# Fitting a nanobody to an oxidoreductase-like domain

How do you grip a surface made largely of small hydrophobic side chains, amides and exposed backbone? The nonpolar parts need close packing, while any polar group buried alongside them needs a hydrogen-bond partner. That is the problem at this site on an oxidoreductase-like domain-containing protein from Gammaproteobacteria.

Target sequence: MKPDTVTAMRGLITEVRNTMPFNLPAAALCAGPCRGCPKKLLEYLDQELEDWEQRLDNGEKPSLGDVSKFAKTCRRIHQALAANQLVEPL

Starting nanobody: DVQLVESGGGLVQPGGSLRLSCAASGFTSSIGAMGWFRQAPGKEREFIGAILWSSGITWYAYSEKGRFTISRDNSKNTLYLQMNSLRPEDTAVYYCAASSLRAVNEKNAKYWGQGTLVTVSS

Structure prediction before any mutation:
Amino acid sequence: MKPDTVTAMRGLITEVRNTMPFNLPAAALCAGPCRGCPKKLLEYLDQELEDWEQRLDNGEKPSLGDVSKFAKTCRRIHQALAANQLVEPL
Amino acid sequence: DVQLVESGGGLVQPGGSLRLSCAASGFTSSIGAMGWFRQAPGKEREFIGAILWSSGITWYAYSEKGRFTISRDNSKNTLYLQMNSLRPEDTAVYYCAASSLRAVNEKNAKYWGQGTLVTVSS
């Protein structure tokens, strides 16, 4: 049985938090080429993760489109980070 | 390929200090970041901290309480871990690791040393 949208969104949040380098200091993020501004992308993503988590905790049910759009955003940010050698390419 | 060799482990009294070394050789130009990990008996390997190889910028696990300092020597391609105020719970095999990325963790570390044992015993 495939997960509902709440379970899917929570799973995505967990996977992103385990994959993205949120623990790197700003100096390390900015020490090399700054293509696509990894610091700002990670700040944006962290805010979006917290926002979705709060909305889910408050009982909101995301649409399938919400999950798909957020997953696409996460993939785009992942690709930008990979171009900066901060994560493995997808 | 990159080869990593740790040294400097041994037996030390509580409250003592120890400096571990990790000599990197081979195709070291491919190194983006290096880090230290440790594994106590019966426990999962845990991250201690890392250094960005080109700049020397360091960062540490949230659980790190400031007793450990990571540094490197450019001329020797050597990573160091200075451990102060050692406690029995610091007893572990200490591993050096390297990644081609600007970050290093258990999943993205491509090269690992064989480990050096540190025993802190009263």

Every structure and binding outcome here is computed, not measured. Numbering runs sequentially along each chain, with no antibody scheme. Mutations are always in the binder, and each mutant is compared with the template, the best design so far.

## The CDR2 and CDR3 contact patches

After Trp59→Gln + Leu101→Gln, the predicted affinity is far lower. In the template, Trp59 in CDR2 covers target Leu24, Pro25 and Ala28, while Leu101 in CDR3 lies against target Gln85, Val87 and Glu88. The mutant has no reliable pose, plausibly because polar amides replace that nonpolar packing poorly.

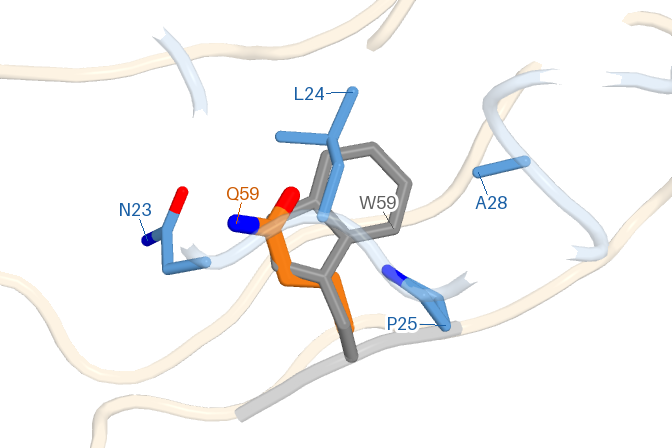
Trp59→Gln on the template's pose near target Leu24, Pro25 and Ala28, with the old side chain gray, the new orange and target residues blue. The close-ups each come from a single predicted structure, whose polar contacts are dashed; the text follows the consensus of the predictions, so the two can differ.

The binder with Trp59→Phe + Leu101→Tyr is a weaker predicted hit than the template. It cannot be placed confidently either, so a smaller ring at 59 and a bulkier residue at 101 seem not to reproduce the original fit.

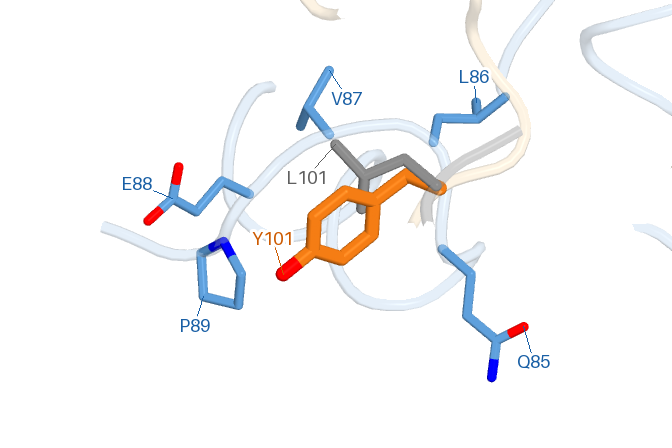
Leu101→Tyr beside target Gln85, Val87 and Glu88.

Ala103→Tyr + Lys107→Tyr on the binder: predicted binding goes up, and this becomes the template. Ala103 reaches only target Leu24, whereas Tyr103 also packs against Pro21 and Asn23 and hydrogen-bonds to Asn23. Tyr107 rests on target Asn18, which the lysine only grazes. Elsewhere, binder Asn105 gains a hydrogen bond to the Asn18 backbone, and binder Leu52 meets target Ala28 as Trp59 leaves it. The broad rings probably help, though their contributions cannot be separated.

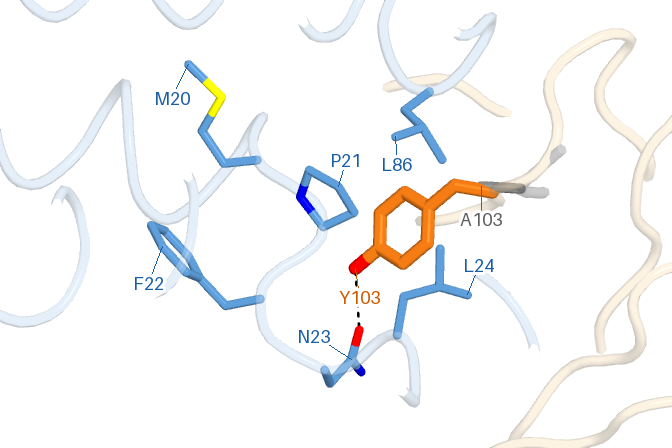
Ala103→Tyr beside target Pro21, Asn23 and Leu24.

## Around the target's Pro21 loop and Ala28 helix

For the Tyr103→Val + Asn105→His variant, predicted affinity declines sharply, with no dependable pose. Valine lacks the reach and hydroxyl that tyrosine offers target Pro21 and Asn23, and histidine may not keep the bond to target Asn18.

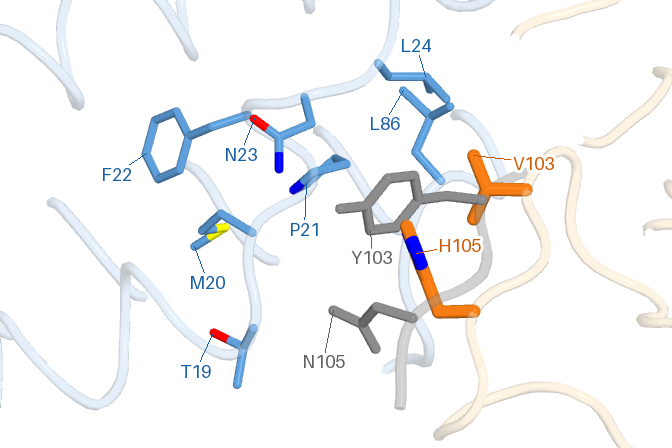
Tyr103→Val + Asn105→His near target Pro21, Asn23 and Leu24.

After Leu52→Ile + Tyr103→Ala, the computed affinity is much lower, and the placement is uncertain. Removing the ring from target Pro21 and Asn23 is chemically more drastic than moving a branch beside target Ala28, so I suspect the alanine.

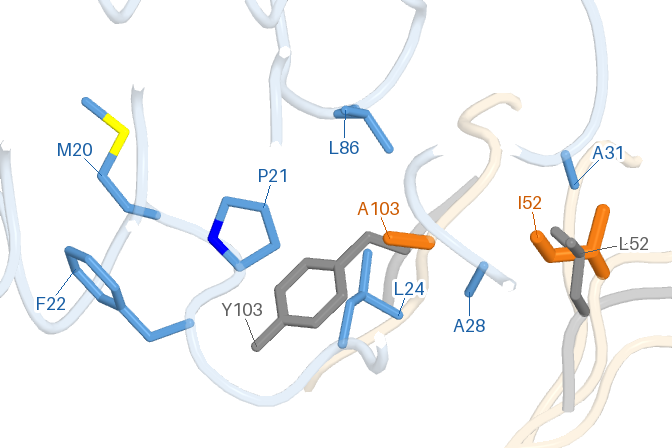
Leu52→Ile + Tyr103→Ala near target Pro21, Leu24 and Ala28.

The binder with Leu52→Lys + Arg102→Leu is a far weaker predicted hit, without a credible pose. The template's Arg102 hydrogen-bonds to the backbone of target Ala28, Leu29, Pro33 and Asn84, which a leucine side chain cannot do. Lysine also brings a charge to the nonpolar Ala28 contact.

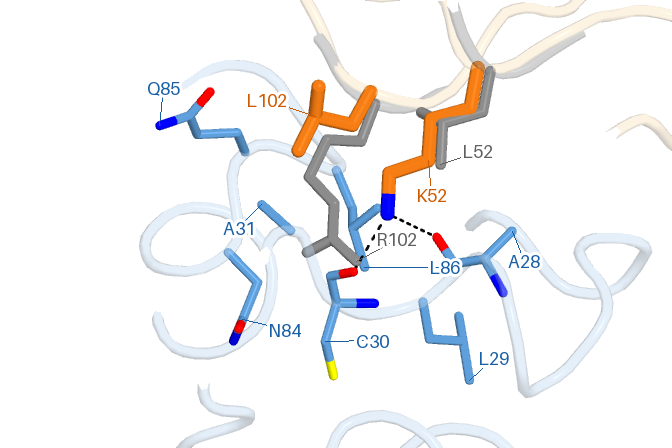
Leu52→Lys + Arg102→Leu near target Ala28, Leu29 and Asn84.

Ile57→Trp + Tyr107→Gln on the binder: modelled binding drops steeply, and no clear complex emerges. Tryptophan may be too large for isoleucine's place against target Ala27 and Ala28, while glutamine removes the ring from target Asn18.

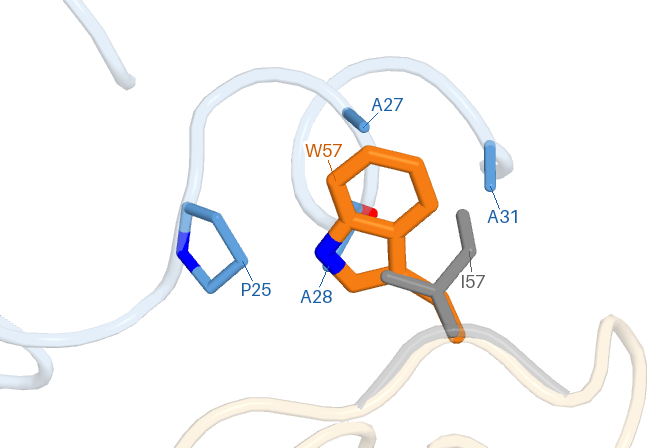
Ile57→Trp on the template's pose, near target Ala27 and Ala28.

For the Tyr103→Phe + Asn105→Thr variant, expected affinity declines heavily, and the pose is unresolved. These look conservative, but phenylalanine lacks the hydroxyl and threonine is shorter than asparagine, putting the hydrogen bonds to target Asn23 and Asn18 at risk together.

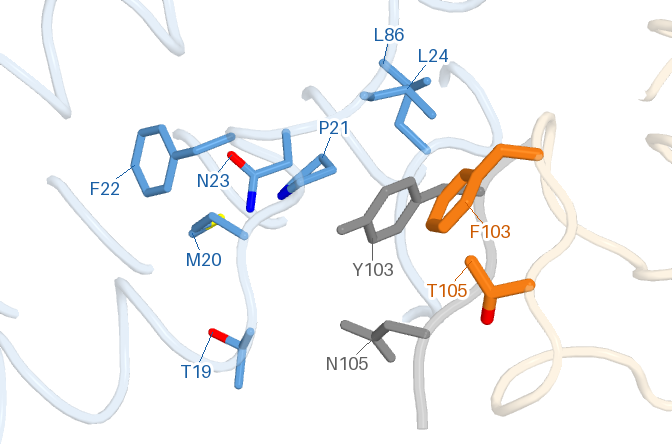
Tyr103→Phe + Asn105→Thr near target Pro21 and Asn23.

After Trp59→Asn + Tyr107→Gln, the predicted affinity is far lower, with no trustworthy placement. The template's Trp59 spans target Asn23, Leu24 and Pro25, and its Tyr107 covers target Asn18. Two smaller amides probably cannot supply that much packing surface.

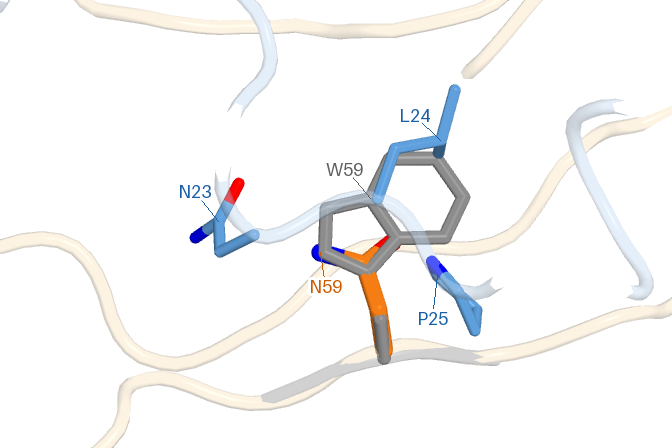
Trp59→Asn on the template's pose, beside target Asn23, Leu24 and Pro25.

The binder with Ile57→Thr + Tyr103→Ala is a much weaker computed hit. Its contacts are uncertain, but it gives up the ring against target Pro21 and offers a polar hydroxyl to the methyl groups of target Ala27 and Ala28.

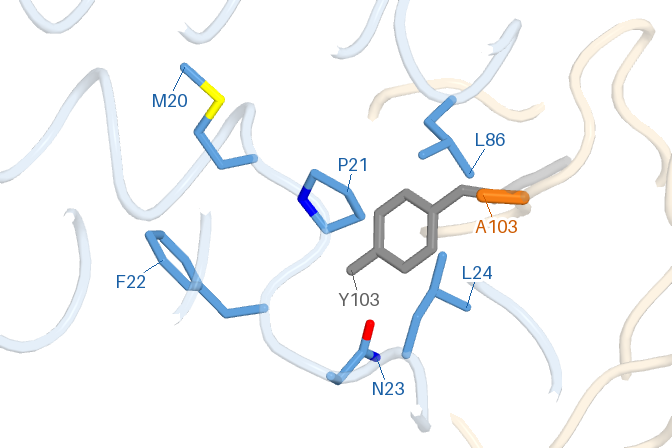
Tyr103→Ala near target Pro21, Asn23 and Leu24.

Leu52→Tyr + Ser55→Phe on the binder: predicted binding is about flat, and the template stays. Tyr52 keeps the contact with target Ala28, and Phe55 leans on target Ala31, which serine only brushes. There seems to be room for rings here, but little net reward.

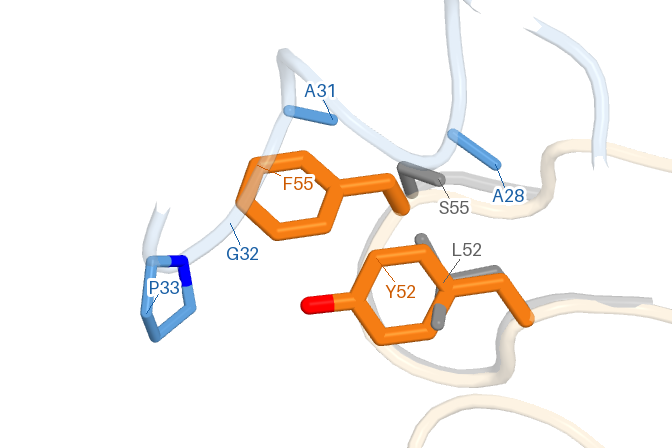
Leu52→Tyr + Ser55→Phe beside target Ala28 and Ala31.

## CDR3 and the target's C-terminal stretch

For the Ser100→Arg + Leu101→Val variant, predicted affinity improves, and both mutations carry forward. Val101 retains leucine's contacts with target Gln85, Val87 and Glu88 and adds Leu86. Ser100 has no steady contact, while Arg100 just grazes Glu88, against which binder Lys110 now packs. A closer valine fit, attraction to the glutamate, or both could be responsible.

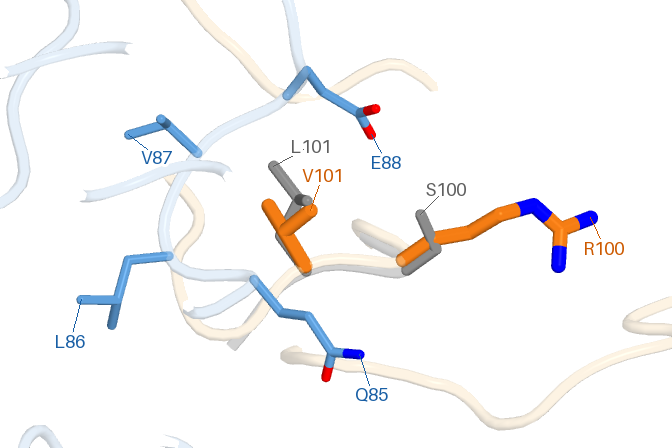
Ser100→Arg + Leu101→Val along target Gln85 to Glu88.

After Leu52→Arg + Tyr103→Arg, the modelled affinity is far lower, with no settled pose. Charged groups likely suit neither target Ala28 nor the nonpolar Pro21 and Leu24 patch.

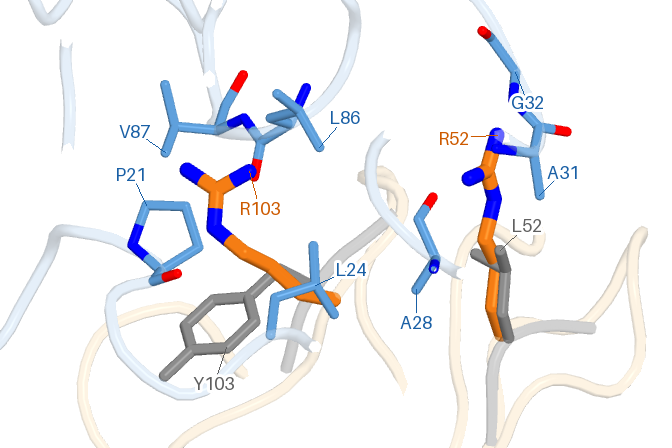
Leu52→Arg + Tyr103→Arg on the template's pose, near target Pro21, Leu24 and Ala28.

The binder with Arg102→Phe + Asn105→Leu is a far weaker predicted hit and cannot be positioned reliably. Both original side chains hydrogen-bond to target backbone, and neither replacement can. Hydrophobic bulk appears to be no substitute.

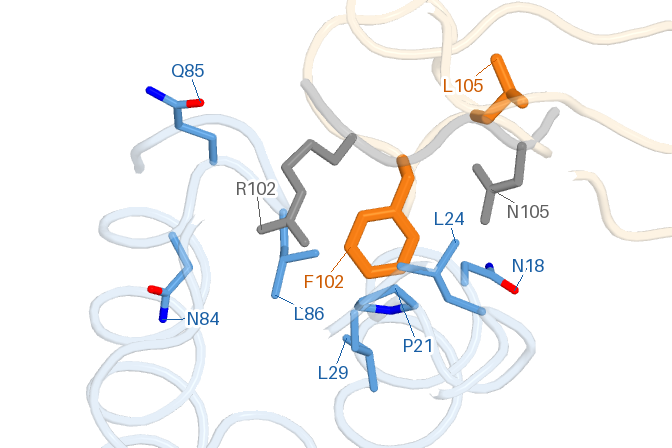
Arg102→Phe + Asn105→Leu on the template's pose, near target Asn18, Leu29 and Asn84.

Val101→Leu + Tyr107→Lys on the binder: predicted binding goes far down. Both restore starting residues. Leu101 loses target Leu86, Lys107 still meets target Asn18, and binder Lys110 trades packing for a salt bridge with target Glu88. These modest shifts do not fully explain so large a drop.

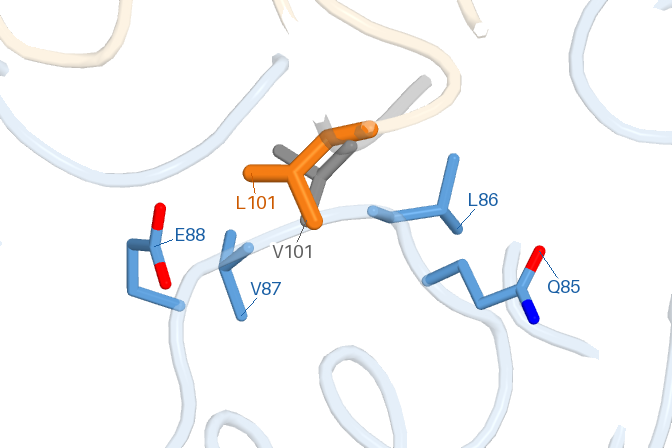
Val101→Leu beside target Gln85, Leu86 and Glu88.

## The Ala28 helix and neighbouring contacts

For the Ile57→Thr + Val101→Leu variant, computed affinity declines steeply, leaving the pose in doubt. Threonine is less hydrophobic against target Ala27 and Ala28, and leucine may again forfeit target Leu86.

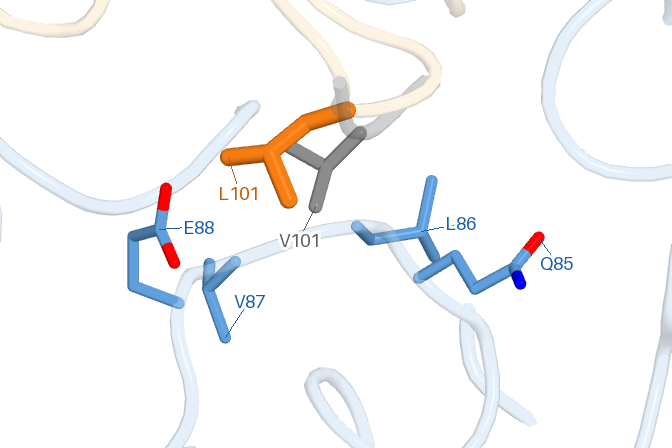
Val101→Leu along target Gln85 to Glu88.

After Ile57→Val + Tyr103→Leu, the predicted affinity is much lower. Val57 keeps target Ala27 but loses Ala28. Leu103 keeps target Pro21 but loses Asn23 and Leu24, and binder Arg102 sheds some packing. New contacts, including a backbone hydrogen bond from Leu103 to target Leu86, apparently do not compensate for the shorter side chains.

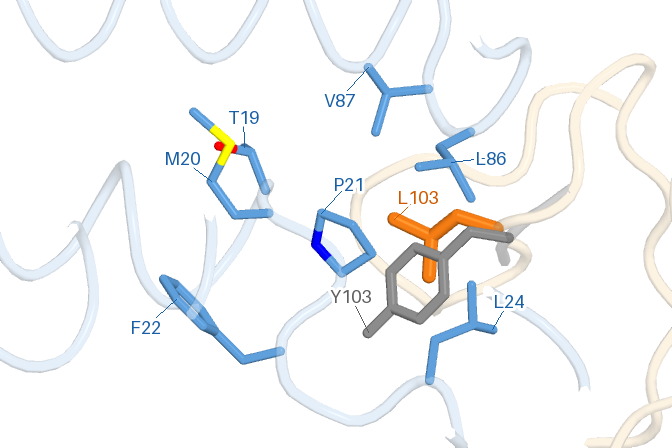
Tyr103→Leu near target Pro21, Leu24 and Leu86.

The binder with Thr28→Ile + Leu52→Ile is a stronger predicted hit and becomes the template. Binder position 28, in CDR1, makes no steady target contact before or after. Ile52 sits on target Ala28 as leucine does, while binder Arg102 loses its contacts with target Gly32 and Pro33. The contacts do not explain the gain, although it supports suspecting the alanine in Leu52→Ile + Tyr103→Ala.

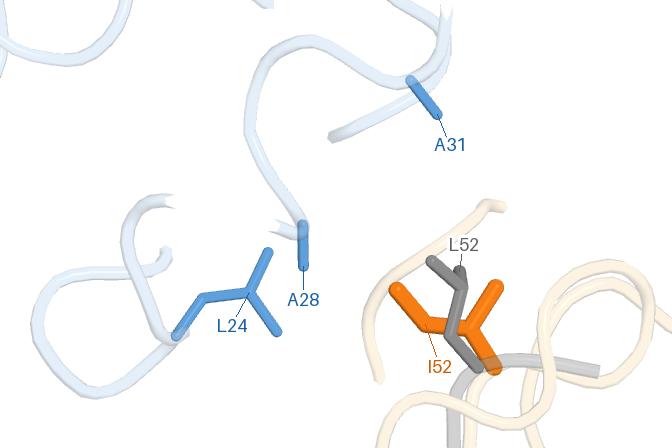
Leu52→Ile near target Leu24, Ala28 and Ala31.

## The whole interface

This last template is the best design, predicted to bind far better than the start. It carries Thr28→Ile + Leu52→Ile + Ser100→Arg + Leu101→Val + Ala103→Tyr + Lys107→Tyr, and its interface is modelled with confidence.

Final sequence: DVQLVESGGGLVQPGGSLRLSCAASGFISSIGAMGWFRQAPGKEREFIGAIIWSSGITWYAYSEKGRFTISRDNSKNTLYLQMNSLRPEDTAVYYCAASRVRYVNEYNAKYWGQGTLVTVSS

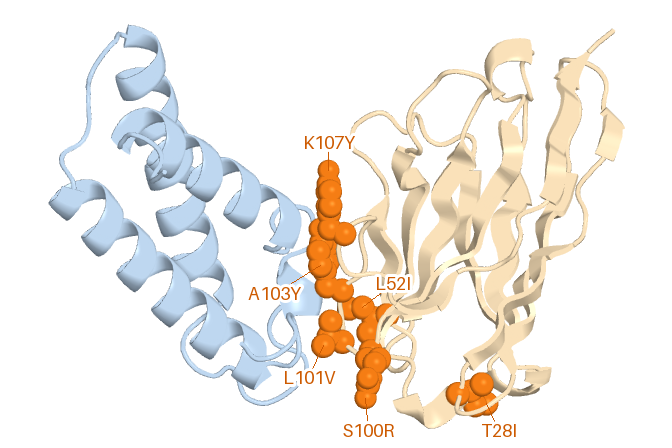
The final complex, with the target pale blue, the binder pale orange and side chains that differ from the start as orange spheres.

Because every mutant changes two residues, preferences at single positions are inferences. In CDR3, the predictions favor Arg102 bridging the backbone of target Ala28, Leu29 and Asn84, and Asn105 bonding to the backbone of target Asn18. Around these, they favor compact Val101 along target Gln85 to Glu88, Tyr103 for both packing and hydrogen bonding at the Pro21 loop, and Tyr107 over Asn18.

In CDR2, they favor broad Trp59 over target Asn23 to Pro25, with isoleucines at 52 and 57 against target Ala28. They disfavor designs that put positive charge at binder position 52 or 103, shrink the aromatic residues, resize Ile57 or make it polar, or trade the hydrogen-bonding side chains at 102 and 105 for hydrophobic ones.